# Mutations of a minibinder against a Deinococcus PadR family regulator

The target is a PadR family transcriptional regulator from Deinococcus.

Target sequence: MNTREQLRLLILAVLERQPEHGYAIAQAIKARSDGLLNAREGTLYPALHALEAEGMVESHEHEIGGRVRREYRLTQKGGGALAKSRRQWEQQVRAVGAVIGGRYESQRMAGAGHAGPARRGHGPRQGRHAGPLAGRGSG

Starting binder sequence: QSAEEEELLWSYLMNLLILYTAAKRGYMSPEDAIKEAKKIIEKMKKAGMSKEDIKEGEKVLKAIEKLAQ

A model of the two together, with the target as the first chain:
Amino acid sequence: MNTREQLRLLILAVLERQPEHGYAIAQAIKARSDGLLNAREGTLYPALHALEAEGMVESHEHEIGGRVRREYRLTQKGGGALAKSRRQWEQQVRAVGAVIGGRYESQRMAGAGHAGPARRGHGPRQGRHAGPLAGRGSG
Amino acid sequence: QSAEEEELLWSYLMNLLILYTAAKRGYMSPEDAIKEAKKIIEKMKKAGMSKEDIKEGEKVLKAIEKLAQ
């Protein structure tokens, strides 16, 4: 799943809950990512326009307090695309972790098997029983 | 700011977020995620991205580092 598909997933996920104006979509992405993702206007609005052209979202002008704002909402087609994209995202996250962690662990763990009993650690990584698994991670 | 430059930034941020999410869910160690995230930050610097854009990437790296605490 490429970065364009990832942005559209985030937009569709926001709109799944309720219709939103473009600015509110960007704010929801930022809030739900703990401030880590900031979808700027030059990235966000082309994605919204592409989604609308594909029939995944629709928009209409909506008057609130004398102001006209463009509101976006998820279509039925967009709901199906969202479900598919969620599965692809979860697979991508898991695959990245498996390839990077498994490759490093396989290369670094040749001759390993030294996971002992649960060990208490006072380092920044370890306080409890996760020691054996953490010892199997790459370093 | 061109749309091309913003899309490039977005692609780096999403790659960093994948590492963060994988580490947070236990699919990889936080240490591995930190090593890979630092490589992405260096790529952003070599690509000549602005200080502000690199700082956004570094926020994700710091979030990964907190997982190792």

All structures and mutational effects are computed predictions, not experimental measurements.

## Binder helix 1 against the target's helices

Step 1 introduces Ile18Tyr + Ser29Leu, which is predicted to be highly unfavorable for binding. In the starting design, which serves as the reference, binder Ile18 rests against target Trp89, Gln92 and Val96, while Ser29 lies in a loop without stable target contact. The mutant cannot be placed reliably on the target. Tyrosine may be too bulky for position 18, but the two mutations are not separated.

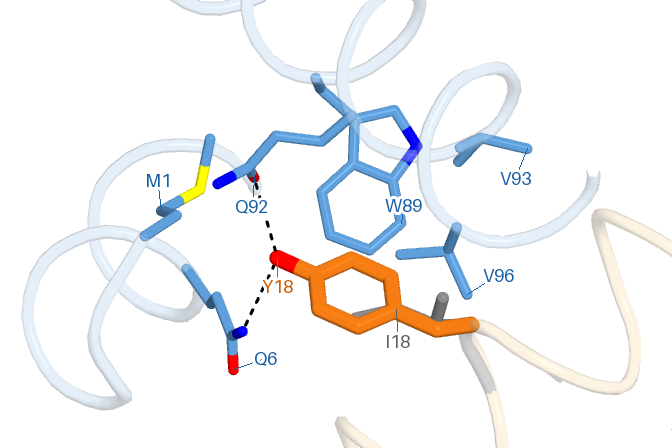
Ile18Tyr near target Trp89, Gln92 and Val96, with the old side chain in gray, the new one in orange and target residues in blue. Only one of the repeated predictions is pictured each time, with dashes for its possible hydrogen bonds; the description keeps to bonds found in a majority of the models.

Step 2 tests Thr21Asn, and predicted affinity falls far below that of the reference. Both side chains touch target Val93, so the local contact does not explain the drop. Further along helix 1, binder Trp10 and Ser11 lose interactions with target Thr3, which may reflect a change in how the helix sits.

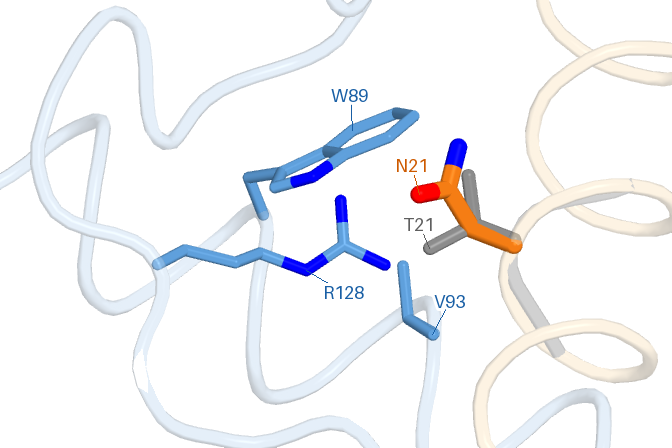
Thr21Asn near target Trp89 and Val93, with the old binder superposed on the new pose.

In step 3, binding after Trp10Leu is predicted to be much stronger. The tryptophan contacts target Thr3, Leu7, Leu10, Leu37, Ala39 and Thr43 and hydrogen bonds to the Thr3 backbone. Leucine retains only the packing with Thr3 and Leu7, but binder Leu13 now reaches target Leu37, and binder Leu17 reaches Leu36. The smaller side chain probably lets the helix settle against this hydrophobic patch. The mutant becomes the reference.

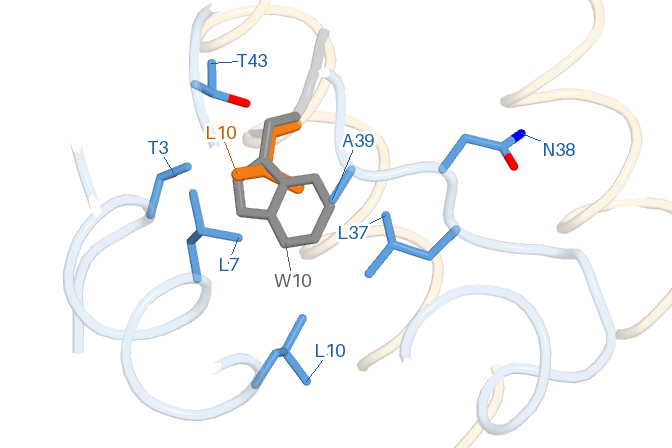
Trp10Leu among target Thr3, Leu7, Leu10, Leu37 and Thr43.

## The target's Arg40 loop and Trp89 helix

In step 4, the Glu6Asp + Thr21Asn change seems to help predicted binding. Binder Asp6 keeps the glutamate's hydrogen bond to the target Gly42 backbone, loses the one to Thr43 and adds a salt bridge with Arg40. Asn21 still touches target Val93, and binder Leu9 and Leu10 gain contacts with target Arg40 and Thr43, respectively. The shorter acid may suit this loop, but Asp6 is not tested alone, and Asn21 may behave differently now that Trp10 is gone. Both mutations enter the reference.

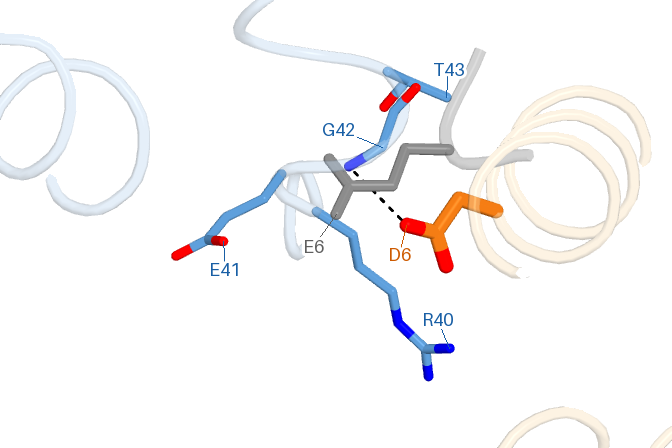
Glu6Asp beside target Arg40, Gly42 and Thr43.

Step 5 makes Ile18Val, which is predicted to be about neutral for binding. Valine gives up the contact with target Gln92 but stays against Trp89 and Val96, suggesting that these hydrophobic partners matter more. The reference keeps Ile18.

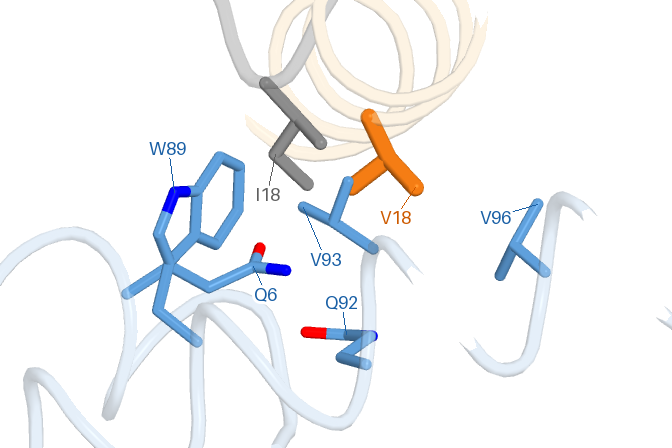
Ile18Val facing target Trp89, Gln92 and Val96.

Step 6 tests Leu9Phe, and computed affinity is diminished relative to the reference. Like leucine, the phenylalanine lies against target Arg40, so the larger ring finds no new partner. The contacts offer no clear reason for the decline, and Leu9 stays.

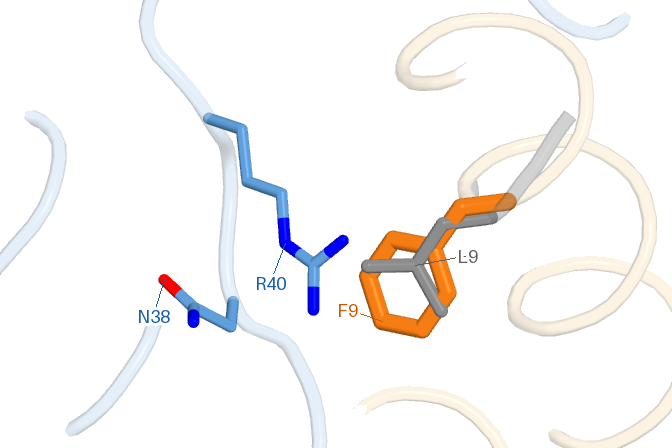
Leu9Phe beside target Asn38 and Arg40.

In step 7, binding after Ala22Trp + Asp53Glu is expected to be much weaker. In the reference, binder Ala22 grazes target Val93 and Gly97, and Asp53 on helix 3 forms a salt bridge with Arg40. The mutant has no dependable pose. An indole may not fit so near the target helix, although the longer acid could also contribute. Neither mutation is kept.

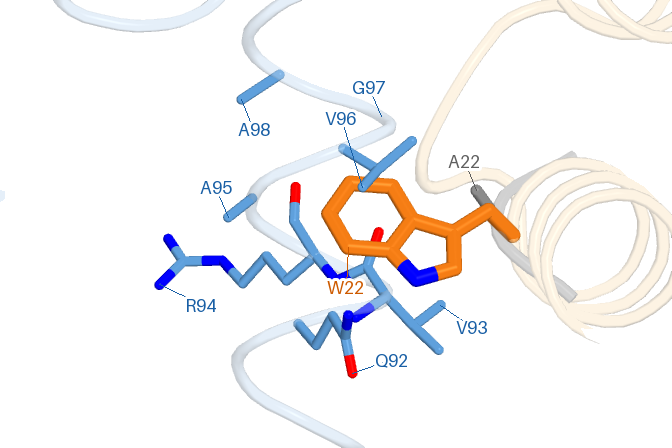
Ala22Trp near target Val93 and Gly97, with the variant superposed on the earlier design's pose.

## The target segment from Ser33 to Gly42

In step 8, the Leu9Phe + Leu17Tyr change appears to help modelled binding. Binder Leu17 touches only target Leu36 and Leu37. Tyrosine keeps both, extends to Ser33, Trp89 and Pro132, and hydrogen bonds to the Pro132 backbone. Binder Phe9 and Leu13 now reach target Asn38, and Ser11 hydrogen bonds to Thr3. Because Leu9Phe alone is unfavorable in the same background, the gain points to Tyr17, whose ring seems to fill space that leucine leaves empty. The double mutant becomes the reference.

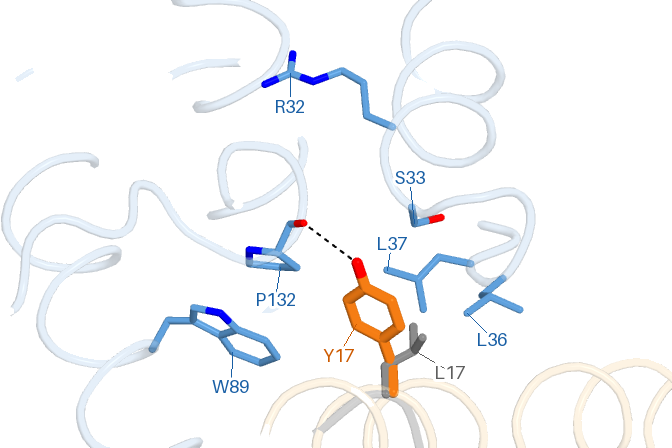
Leu17Tyr among target Ser33, Leu36, Leu37, Trp89 and Pro132, with the old binder superposed on the new pose.

Step 9 introduces Phe9Leu + Tyr20Pro, which is predicted to be unfavorable for binding. Binder Leu9 keeps target Arg40 but not Asn38, and Pro20 lacks the tyrosine's contact with Leu36. Binder Leu13 also loses Leu37 and Asn38. Proline has no backbone amide hydrogen and may distort helix 1, though Phe9 could also have become useful alongside Tyr17. The reference is unchanged.

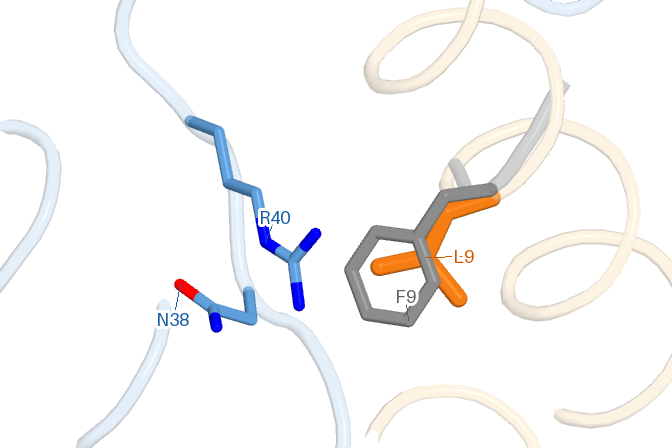
Phe9Leu beside target Asn38 and Arg40.

Step 10 tests Leu13Phe + Lys59Met, and predicted affinity is sharply diminished. Binder position 13 keeps target Leu37 but trades Asn38 for Leu36, while position 59 on helix 3 only brushes Leu36 with either side chain. Binder Phe9 loses Asn38, and Ser11 disengages from Thr3. The ring at 13 may lever the helix out of place, but its effect is not isolated. Both mutations are discarded.

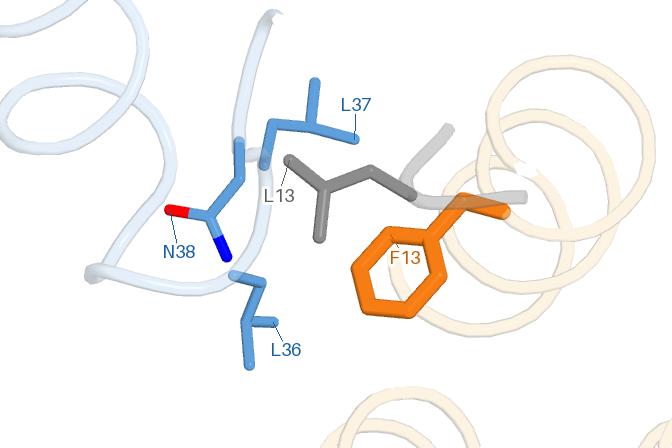
Leu13Phe against target Leu36, Leu37 and Asn38.

In step 11, binding after Ala3Pro is predicted to be about the same. Either residue touches target Gly42. Proline is generally tolerated in the first turn of a helix, where its missing amide hydrogen costs little, and that probably applies here. Ala3 is retained.

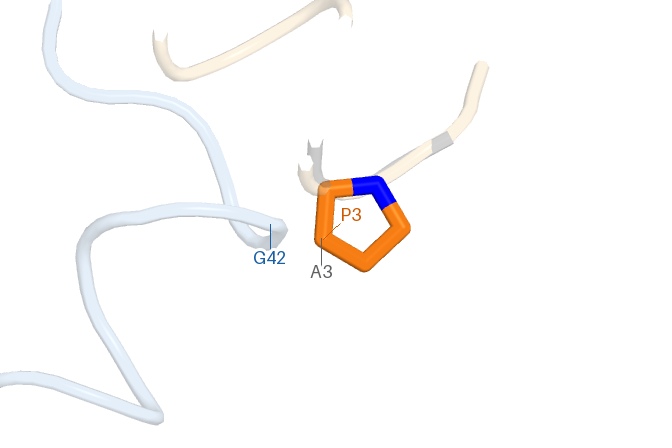
Ala3Pro next to target Gly42.

## Along the binding face of helix 1

In step 12, the Ala22Tyr + Lys24Tyr change seems to hurt predicted binding severely. Binder Tyr22 meets target Val96, whereas the alanine only skims Val93 and Gly97. Tyr24 has no persistent contact, losing the lysine's marginal ones with target Asp34 and Arg136. The pose shifts, and binder Met14 and Tyr17 both lose target Trp89. As in step 7, crowding at position 22 is plausible, though a second mutation again leaves the cause open. The reference stands.

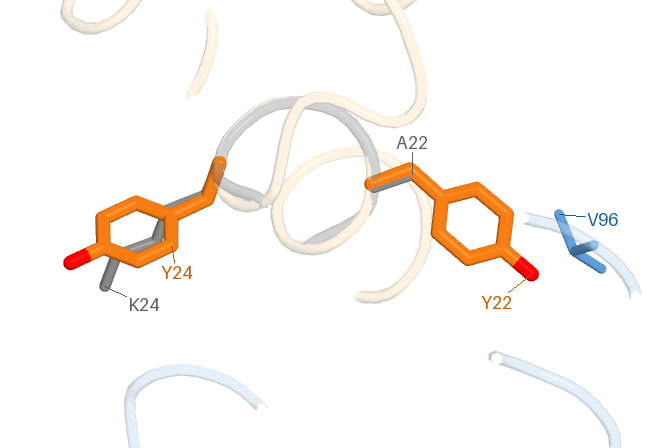
Ala22Tyr and Lys24Tyr with target Val96, with the old binder superposed on the new pose.

Step 13 makes Arg25Ala + Glu42Lys, which is computed to be roughly neutral for binding. Binder Arg25 pairs with target Glu90 in the starting design, but in the reference it merely grazes Val93 and His129, and Ala25 grazes only Gln126. Binder position 42, on helix 2, has no lasting target contact with either charge. Both sites appear peripheral, and neither mutation is adopted.

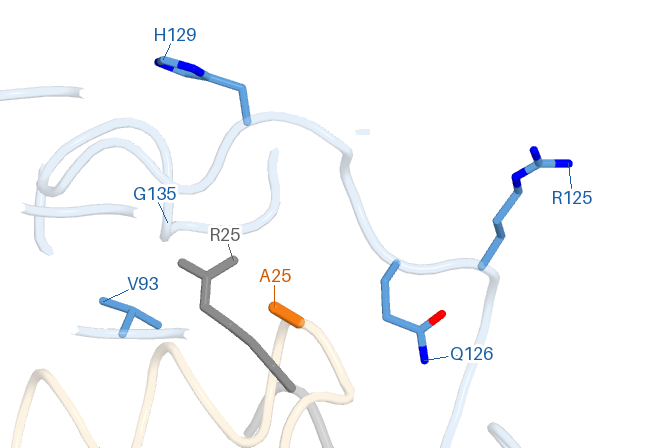
Arg25Ala near target Val93, Gln126 and His129.

Step 14 tests Glu7Asp + Met14Tyr, and modelled affinity drops far below that of the reference. Binder Asp7 preserves the salt bridge with target Arg4 and adds contact with Thr3. Tyr14 keeps target Gln6 and Trp89 and hydrogen bonds to the latter, but loses the methionine's contact with Leu37. Binder Ala3 loses Gly42, Phe9 loses Asn38, and Ser11 loses its hydrogen bond to Thr3. Flexible methionine may fit this site better than a rigid ring, although Asp7 could share the cost. The pair is not kept.

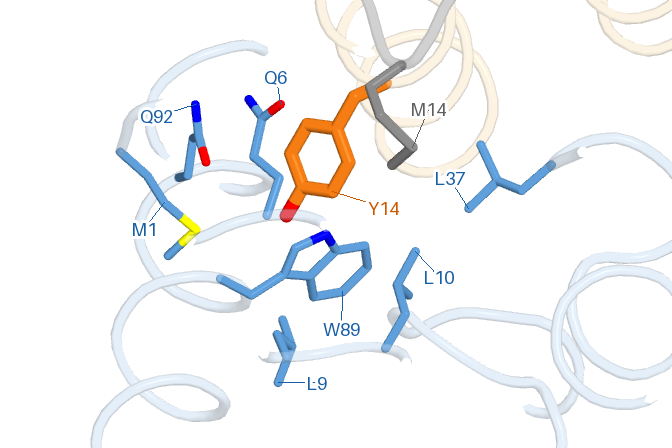
Met14Tyr among target Gln6, Leu37 and Trp89.

In step 15, binding after Ile18Val + Lys24Arg is expected to be essentially the same. Binder Val18 again holds target Trp89 and Val96 without Gln92. Arg24 exchanges faint contacts with target Asp34 and Arg136 for equally faint ones with Ala134 and Gly135. Together with step 5, this suggests that both conservative mutations are tolerated. The reference remains as it is.

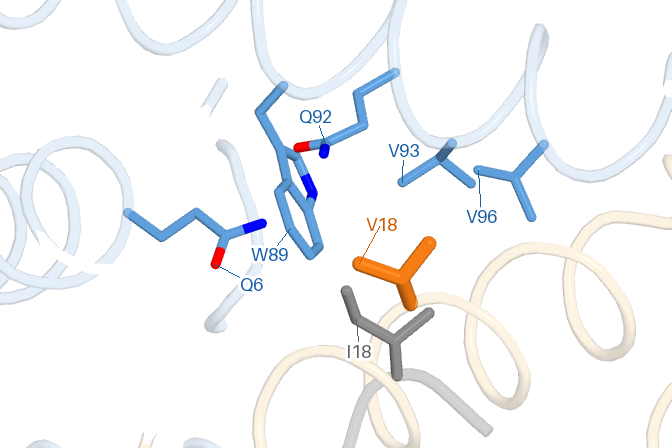
Ile18Val beside target Trp89, Gln92 and Val96.

In step 16, the Leu10Tyr change seems to hurt predicted binding greatly. Tyrosine keeps target Thr3 and Leu7 and adds Asn38, Ala39 and Thr43. However, binder Phe9 loses Asn38, and Tyr17 loses its hydrogen bond to the Pro132 backbone. Like the original tryptophan, the ring touches more of the target than leucine does, but apparently at the expense of its neighbors' fit. Leu10 stays.

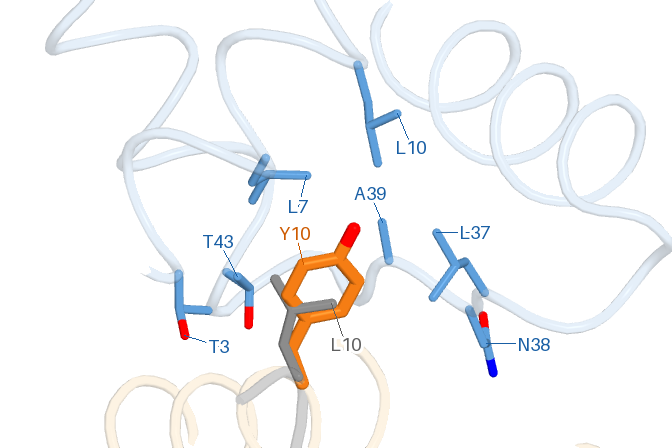
Leu10Tyr among target Thr3, Leu7, Asn38, Ala39 and Thr43.

## The interface as a whole

The best design is the reference from step 8, carrying Glu6Asp + Leu9Phe + Trp10Leu + Leu17Tyr + Thr21Asn. Its interface is modelled with confidence, and its predicted binding is far better than that of the starting design.

Final binder sequence: QSAEEDELFLSYLMNLYILYNAAKRGYMSPEDAIKEAKKIIEKMKKAGMSKEDIKEGEKVLKAIEKLAQ

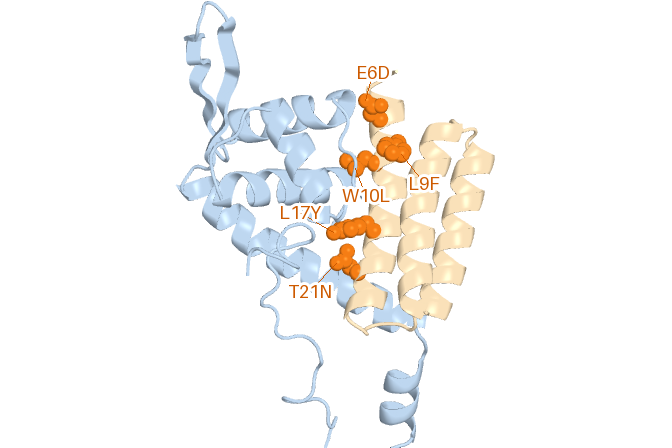
The final complex, with the target in pale blue, the binder in pale orange and side chains that differ from the start as orange spheres.

The predictions favor a binder whose helix 1 lays well-sized hydrophobic side chains against target Leu7, Leu36, Leu37, Trp89 and Val96. The clearest preferences are leucine rather than a large aromatic at binder position 10, and tyrosine at 17, where it spans target Leu37 and Trp89 and reaches the Pro132 backbone. Isoleucine and valine serve about equally at 18. Leu13, Met14, Tyr20 and a small residue at 22 are worth keeping, although their replacements fare poorly only in paired mutations.

Around this core, the modelled interface places acidic binder residues opposite target arginines: Asp6 and Asp53 by Arg40, and Glu7 by Arg4. Binder Tyr27 and Met28 cover the target helix from Val93 to Ile100. Phe9 and Asn21 belong to the best design, but each is unfavorable when introduced alone, so neither is a general recommendation. Binder positions 3, 24, 25 and 42 appear to allow some variation.

The predictions argue against tryptophan or tyrosine at binder position 10 and, less conclusively, against aromatic rings at 13, 14, 18 and 22 or proline at 20. A side chain that adds contacts of its own can still lower predicted affinity, apparently by unseating the rest of the helix.